Designing a minibinder for carbon monoxide dehydrogenase subunit G

The target is carbon monoxide dehydrogenase subunit G from Chloroflexota. Its binding site spans several strands, nearby loops and part of a helix.

Target sequence: MISAACRPELPTLWPATPTPSAASGWTSLHPCYNPPTMELSGDYHFPKPPQAVWDALMNPDVLAGCIPGCRSIEPDGPDRYRAAVNIRVGPVSGQYTATVSLSDLNPPHSYKMAIEGSGNLGFASGVSTITLTPTDDGGATTVHVDADSQVGGAVARVGQRMMGSVAKGMLDRFFGCLAESV

Starting binder, 67 residues: PPPDYRDWSPEELERRLREIQREASREQREFLRENGSSPEALRALGRFLLPYHDILAEILAAMEADQ

In silico complex, binder last:
Amino acid sequence: MISAACRPELPTLWPATPTPSAASGWTSLHPCYNPPTMELSGDYHFPKPPQAVWDALMNPDVLAGCIPGCRSIEPDGPDRYRAAVNIRVGPVSGQYTATVSLSDLNPPHSYKMAIEGSGNLGFASGVSTITLTPTDDGGATTVHVDADSQVGGAVARVGQRMMGSVAKGMLDRFFGCLAESV
Amino acid sequence: PPPDYRDWSPEELERRLREIQREASREQREFLRENGSSPEALRALGRFLLPYHDILAEILAAMEADQ
């Protein structure tokens, strides 16, 4: 039997459900699974002004072409996208649905990005802060990414030993692809 | 108690893996059709699929041990 609770056949041992405003804290306190947060960062250099890099980052066609395994990405409201992504992890491949939400937009300088994804091999969530710093008198840009993510389910098992380097590799591939598009 | 997948052959493990993935995918599609894909819905979907993910993790651990 699969229901809303992870262990529906057991007596309820949890305290009263917190208010909806504690949703992120609630996810961390969920009794079935609370994976550790993985930190990731990177710096990427572009020979273009920040506005040009910003416009590429905000272009869903560019995102669809540069996200590894992306089958589709479409607008899902203001500053929000829904993506379908296929990911191969070891001997298996998984199909994921992800929602990407942008916030704190300060064009062309910075924004935050929240990702919630779930699929048949596991789930992932993450929050990133992306900062564009002008260089070379404004003719070039350094993009700095700070991300905190959680990855759970079977996909974490396969990637556990190399999770940091795999995640960094995907980030590097995305920005490498982006540099060819700017 | 769940099966001890360490006793299974590689062929049996691959077949079971595909069975569980297919069922998880079916449940995922039904959930998304009924609930959409907002951030809240995807978090709920992740929790809803945890039993499938737990089984898949056991199978994958057994496949690694065979190497």

The binder lays two helices across the site, with the loop between them near the target's Thr99. All structures and outcomes here are computed, not measured. Each variant is made from the best design so far, the parent sequence, and replaces it only by outperforming it. Substitutions are always in the binder.

1. What happens on changing glutamine 21 to phenylalanine and arginine 43 to methionine? Gln21, in the first helix, hydrogen-bonds to the backbone of target Ser93 and touches Leu121; Arg43, in the second, forms a salt bridge with target Glu116. The pair is predicted to weaken binding greatly, and no reliable pose emerges. Neither new side chain can reproduce those polar interactions, a plausible cause, though their shares cannot be separated.

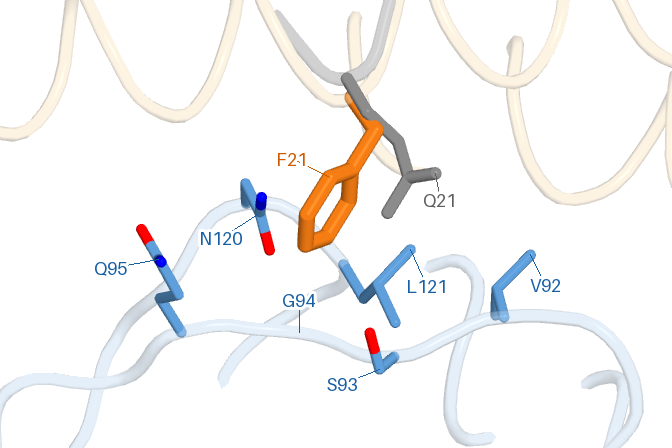
Glutamine 21 to phenylalanine, overlaid on the parent's pose near Ser93, Asn120 and Leu121, with the old side chain gray, the new one orange and target residues blue. Here and below, any dashes link polar atoms that lie close in one sampled model; some don't hold up in repeat predictions, and the text doesn't count them.

2. How does histidine 53 to tyrosine fare? His53, in the second helix, hydrogen-bonds to the target backbone at Gly119 and Gly122 and rests against Leu121 and Gly153. The substitution is predicted to strengthen binding, and this variant becomes the parent sequence. In a shifted pose, tyrosine keeps those contacts and also reaches target Phe123. Its larger ring probably adds packing while its hydroxyl serves the exposed backbone.

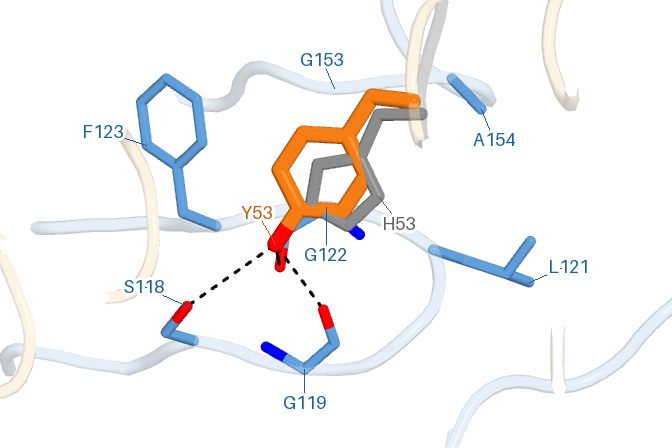
Histidine 53 to tyrosine, beside target Gly119, Leu121, Gly122 and Phe123.

3. What about leucine 42 to histidine? Leu42, early in the second helix, lies across target Thr97, Ala98, Thr99 and Glu116. The modelled interface deteriorates. Histidine hydrogen-bonds to target Ser118 and the Thr97 backbone, but it leaves Thr99, and the binder shifts, losing the backbone bond from its Gly46 to Ser118. In this setting, the new bonds apparently do not repay the losses.

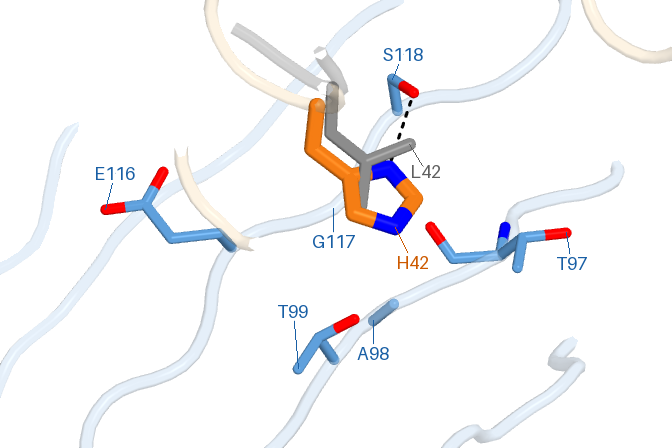
Leucine 42 to histidine, with target Thr97, Thr99, Glu116 and Ser118.

4. What follows from leucine 32 to arginine together with leucine 56 to arginine? Leu32, in the first helix, touches target Thr97, and Leu56, in the second, meets target Leu121. This variant underperforms badly in silico, yielding no dependable pose. Burying charge where leucines packed is a likely cost, though either arginine could be responsible.

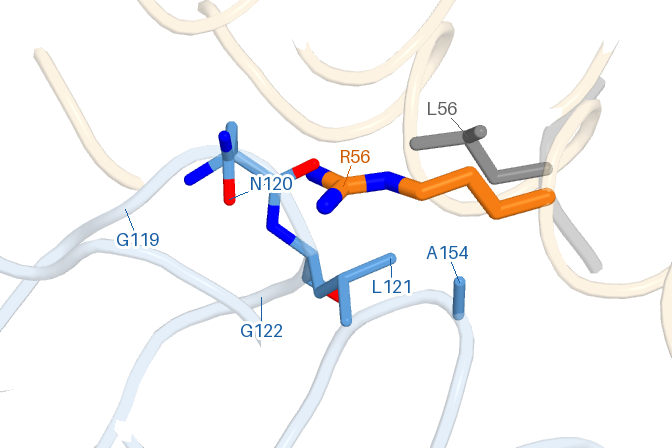
Leucine 56 to arginine, overlaid on the parent's pose near target Asn120, Leu121 and Ala154.

5. How does the binder respond to serine 37 to glycine plus phenylalanine 48 to isoleucine? Ser37, in the loop, hydrogen-bonds through its backbone to target Thr99; Phe48, in the second helix, has no lasting target contact. The pair is predicted to stabilize the complex, and both substitutions join the parent sequence. Gly37 keeps the backbone bond, and Ile48 touches target Arg7. As the pose shifts, binder Gln28 gains a hydrogen bond to Thr97, while binder Gln21 leaves Leu121. A more flexible loop may help, but neither substitution is tested alone.

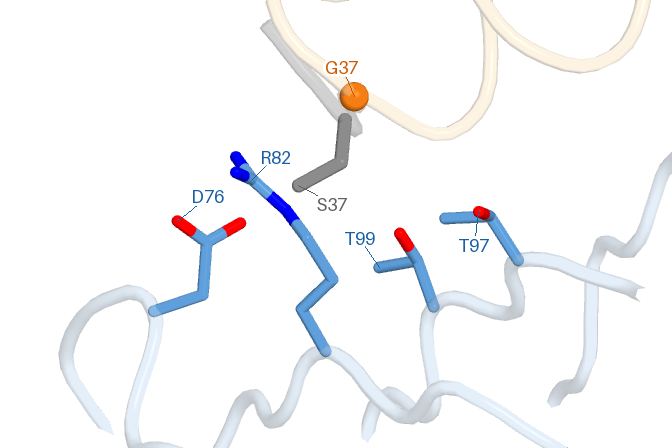
Serine 37 to glycine, near target Asp76, Arg82, Thr97 and Thr99.

6. What does glycine 37 to aspartate do? Gly37 offers target Thr99 just its backbone hydrogen bond. The substitution is predicted to diminish binding sharply. Asp37 keeps that bond and forms a salt bridge with target Arg82, but sits close to the target's negatively charged Asp76. The binder shifts, its Gln28 losing hydrogen bonds to Thr97 and Ser118 and its Leu42 slipping off Thr99. Repulsion and lost contacts seem to outweigh the salt bridge here.

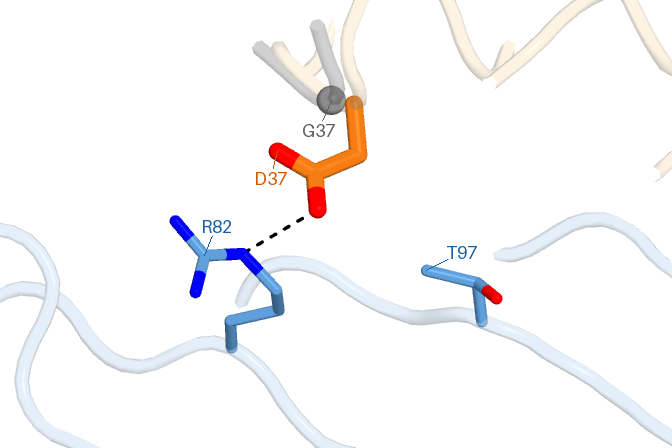
Glycine 37 to aspartate, with target Arg82 and Thr97.

7. What comes of combining leucine 42 to histidine with leucine 60 to tryptophan? Leu42 covers target Thr97 to Thr99 and Glu116, while Leu60, late in the second helix, sits against target Val92, Ala154 and Val158. Predicted binding is about unchanged, so the parent sequence stays. His42 and binder Gln28 both gain hydrogen bonds to target Ser118, and Trp60 spreads onto further nonpolar target residues, including Val89, Pro91 and Val155. Gains and costs may simply cancel.

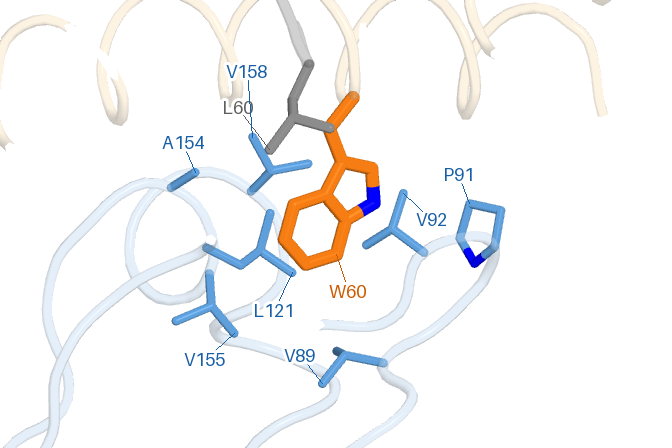
Leucine 60 to tryptophan, among target Val89, Pro91, Val92, Ala154 and Val158.

8. How do serine 38 to histidine and alanine 57 to glycine fare together? Ser38, in the loop, only grazes target Arg80 and Thr99; Ala57, in the second helix, rests on target Ala154 and Arg157. The variant underperforms in silico. His38 remains marginal, and Gly57 all but loses alanine's contacts. Glycine removes a packing methyl group and tends to loosen helices, but the histidine could also be the cause.

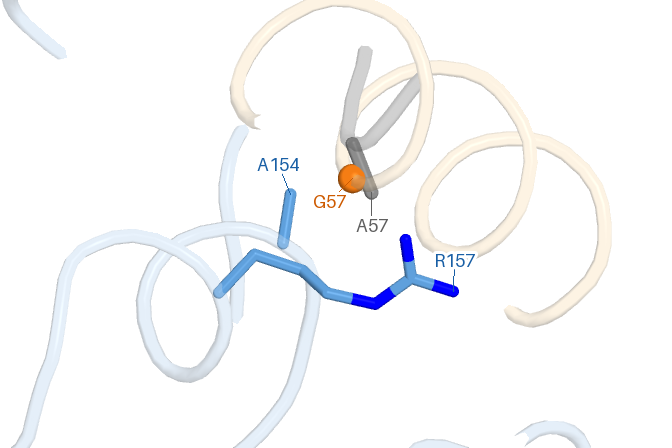
Alanine 57 to glycine, opposite target Ala154 and Arg157.

9. And serine 38 to histidine on its own? Here the only residue replaced is the serine that skims target Arg80 and Thr99. This is predicted to weaken binding. The pose shifts and histidine brushes target Arg82 as well, but the contacts offer no clear explanation. The histidine could therefore account for the previous result without the glycine.

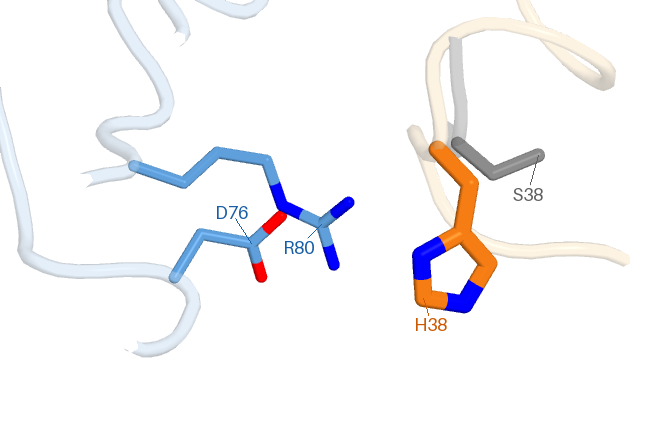
Serine 38 to histidine, near target Asp76 and Arg80.

10. What if leucine 42 to histidine accompanies alanine 57 to glycine? Leu42 lies on the target strands around Thr97 and Glu116, and Ala57 meets target Ala154 and Arg157. The pair is predicted to destabilize the complex. His42 and binder Gln28 gain hydrogen bonds to target Ser118, but His42 gives up Ala98 and Thr99, and Gly57 hardly reaches the target. Thinner packing at either position could be the reason.

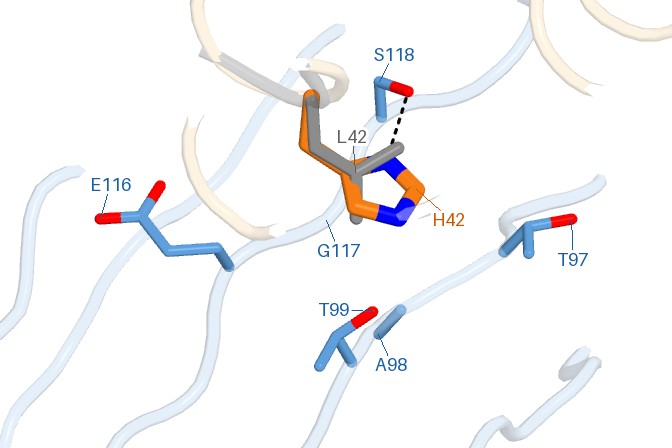
Leucine 42 to histidine, alongside target Thr97, Glu116, Gly117 and Ser118.

11. What is the effect of asparagine 35 to histidine with leucine 60 to tryptophan? Asn35, ending the first helix, makes no consistent target contact; Leu60 touches target Val92, Ala154 and Val158. The modelled interface deteriorates severely. His35 also stays clear of the target. Trp60 again broadens its contacts, but the pose shifts and binder Leu56 comes away from target Leu121. The bulky ring may displace useful packing, although an effect of His35 cannot be excluded.

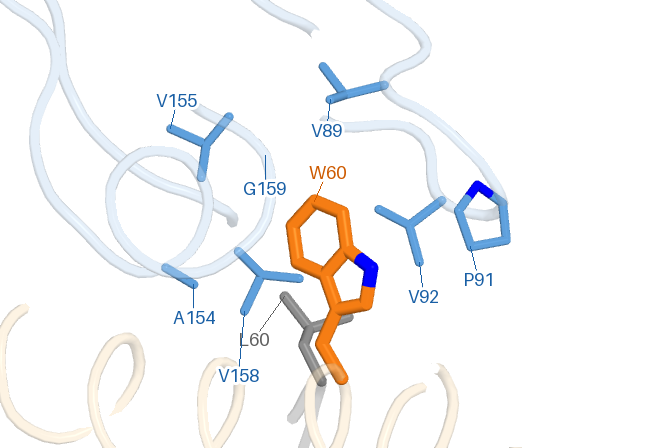
Leucine 60 to tryptophan, with target Val89, Pro91, Val92, Val155 and Val158.

12. Where does glycine 37 to aspartate plus leucine 60 to tryptophan lead? Gly37 bonds to target Thr99 through its backbone, and Leu60 occupies the nonpolar patch around target Val92. Binding is predicted to weaken substantially. Asp37 again pairs with target Arg82 while lying near Asp76, and Trp60 extends to Val89, Pro91 and Val155. The aspartate alone caused a large predicted loss, and tryptophan does not rescue it.

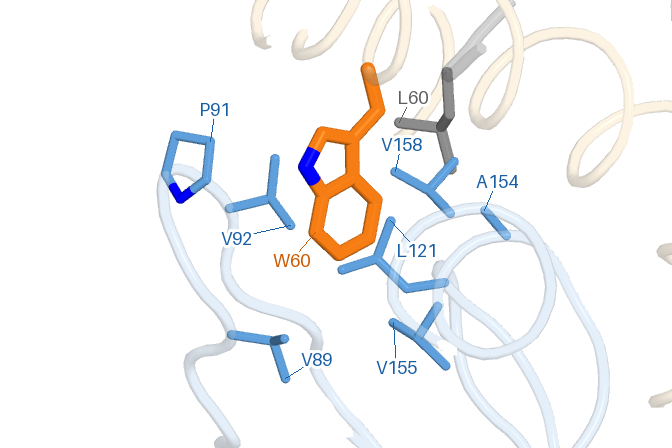
Leucine 60 to tryptophan, near target Val89, Val92, Leu121 and Ala154.

13. What about arginine 16 to glutamate and arginine 47 to glutamine? Arg16, in the first helix, has no regular target partner; Arg47, in the second, hydrogen-bonds to the backbone of target Ala4. The variant performs about the same in silico and is not kept. Glu16 stays off the target, and Gln47 only brushes target Trp14 and Thr27, suggesting that the bond to Ala4 contributes little.

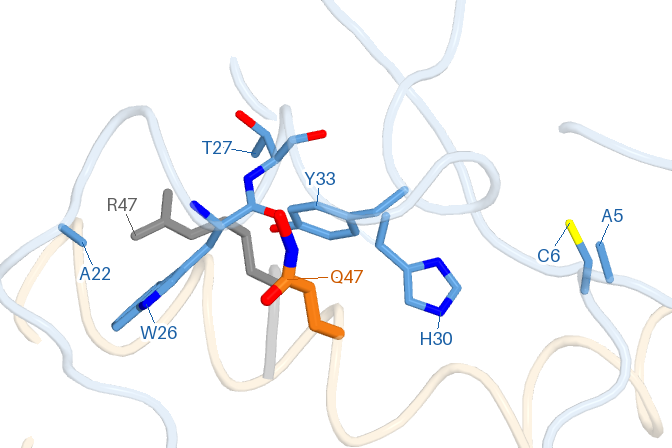
Arginine 47 to glutamine, near target Ala5, Trp26, Thr27 and Tyr33.

14. What happens when glycine 37 to aspartate is paired with leucine 42 to histidine? Gly37 and Leu42 both contact target Thr99, and the leucine also covers Thr97, Ala98 and Glu116. Together they are predicted to boost binding, giving a new parent sequence, although each underperformed alone in an earlier variant. Asp37 gives up the Thr99 bond and forms its salt bridge with target Arg82, now without the close approach to Asp76. His42 hydrogen-bonds to the side chain and backbone of target Ser118; binder Gln28 also bonds to Ser118, while binder Leu32 leaves Thr97. The pair may allow a pose that keeps the attraction without the repulsion.

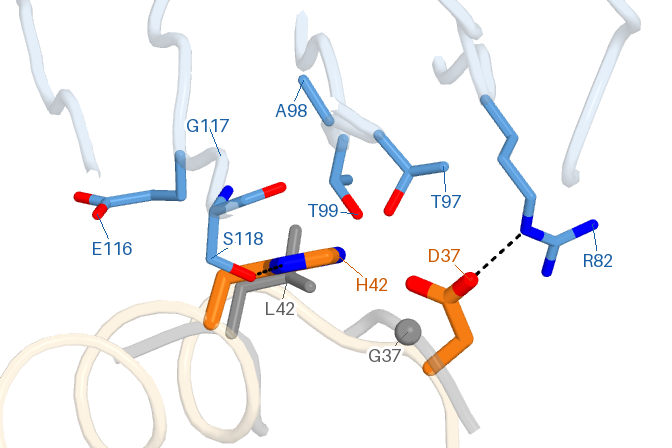
Leucine 42 to histidine and glycine 37 to aspartate, with target Arg82, Thr97, Glu116 and Ser118.

15. How does asparagine 35 to histidine with aspartate 37 to phenylalanine compare? Asn35 has no steady partner on the target, while Asp37 holds the salt bridge to target Arg82. The modelled interface improves, and both substitutions enter the parent sequence. Phe37 lies against target Arg82, Thr97 and Ala98, and binder His42 moves its hydrogen bonds from Ser118 to Thr97. An aromatic ring can pack against arginine without bringing negative charge near Asp76. That is a plausible explanation, but His35, though it stays off the target, may contribute.

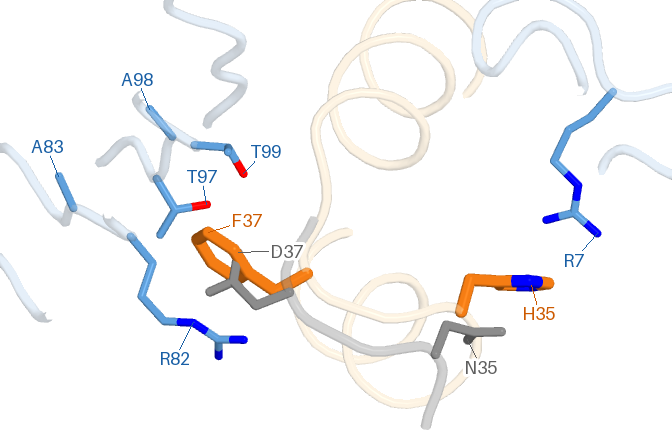
Aspartate 37 to phenylalanine and asparagine 35 to histidine, near target Arg82, Thr97 and Ala98.

16. What results from alanine 57 to glycine plus leucine 60 to tryptophan? Both original residues touch target Ala154, and Leu60 also meets Val92. The pair is predicted to destabilize the complex markedly. The binder adopts a different pose, with Gly57 grazing target Trp26 and Trp60 lying on Ser118, Gly119 and Asn120, hydrogen-bonded to the serine. Shrinking one side chain and enlarging the other probably spoils the original fit.

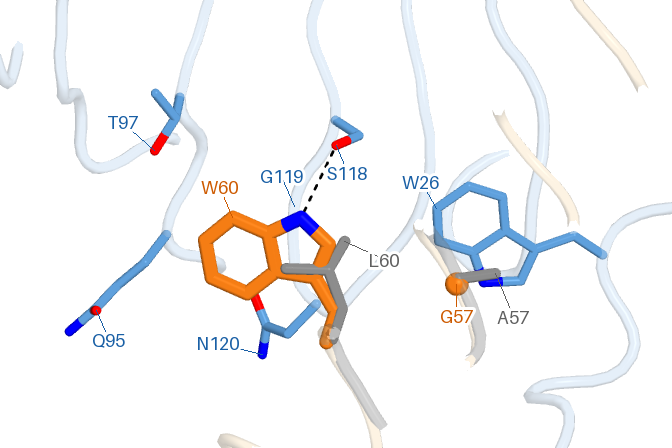
Leucine 60 to tryptophan and alanine 57 to glycine, with the old binder overlaid on the new pose near target Trp26, Ser118 and Asn120.

17. What do phenylalanine 37 to aspartate and tyrosine 53 to glutamine do? Phe37 covers target Arg82, Thr97 and Ala98; Tyr53 hydrogen-bonds to the target backbone at Gly119 and Gly122 and packs against Leu121, Phe123, Gly153 and Ala154. The variant underperforms by a wide margin in silico, with no trustworthy pose. Since Asp37 worked alongside His42 earlier, losing the tyrosine ring is the likelier cause, though it is not isolated.

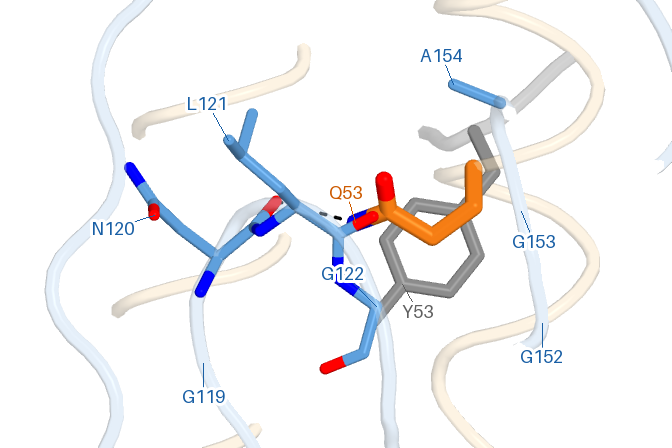
Tyrosine 53 to glutamine, near target Gly119, Leu121, Gly122 and Ala154.

18. How do glycine 46 to leucine and alanine 61 to serine fare? Both sit in the second helix, Gly46 just grazing target Phe123 and Ala61 target Arg157. They are predicted to diminish binding greatly. Leu46 packs against target Ser118 and Phe123, and Ser61 hydrogen-bonds to Arg157. Despite these and other gains, the shifted binder loses its Gln28 bond to Thr97 and its Pro39 contacts with Arg80 and Thr99. Leucine may act as a wedge where glycine let the helix sit close, though the serine could share the blame.

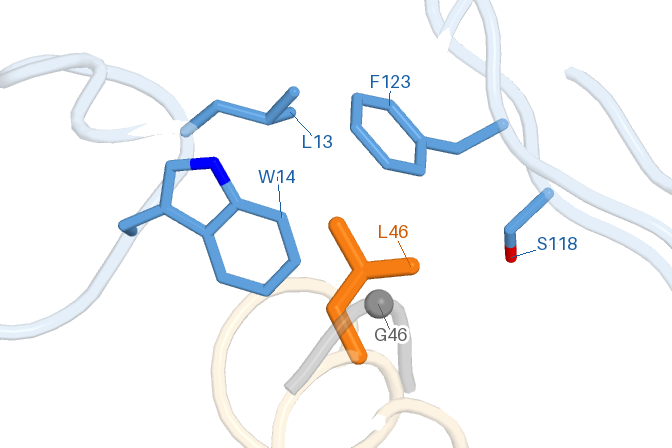
Glycine 46 to leucine, with the old binder overlaid on the new pose near target Ser118 and Phe123.

The best design is variant 15, which far outperforms the starting binder in silico and has a confidently modelled interface. It differs from the start at His35, Phe37, His42, Ile48 and Tyr53.

Final binder: PPPDYRDWSPEELERRLREIQREASREQREFLREHGFSPEAHRALGRILLPYYDILAEILAAMEADQ

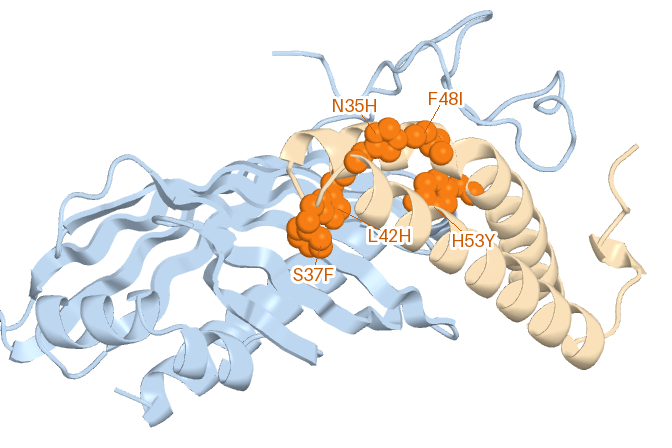
The whole final complex, with the target pale blue, the binder pale orange and side chains that differ from the start as orange spheres.

The predictions favor aromatic side chains at two binder positions. The clearest is tyrosine at 53, which combines packing with hydrogen bonds to the target's Gly119 to Gly122 loop. The other, supported only as part of a pair, is phenylalanine at 37, against target Arg82. Histidine at 42 suits the target strands around Thr97 and Ser118, but has helped only in partnership with a change at 37.

Around these, the modelled interface relies on polar binder residues: Gln21, Ser25 and Gln28 hydrogen-bond to target Ser93, Asn120, Thr97 and Ser118, while Arg43 and Glu64 pair with target Glu116 and Arg157. Modest nonpolar side chains, the binder's Leu17, Leu56, Ala57 and Leu60, cover target Val92, Leu121 and Ala154.

The predictions argue against histidine at binder position 38 and negative charge that lands close to target Asp76. On evidence from paired substitutions, they also discourage removing the polar groups at 21 and 43, arginine at 32 and 56, glycine at 57, and extra bulk at 46 or 60. Added contacts are no guarantee of a predicted gain, because the binder often shifts and gives up others.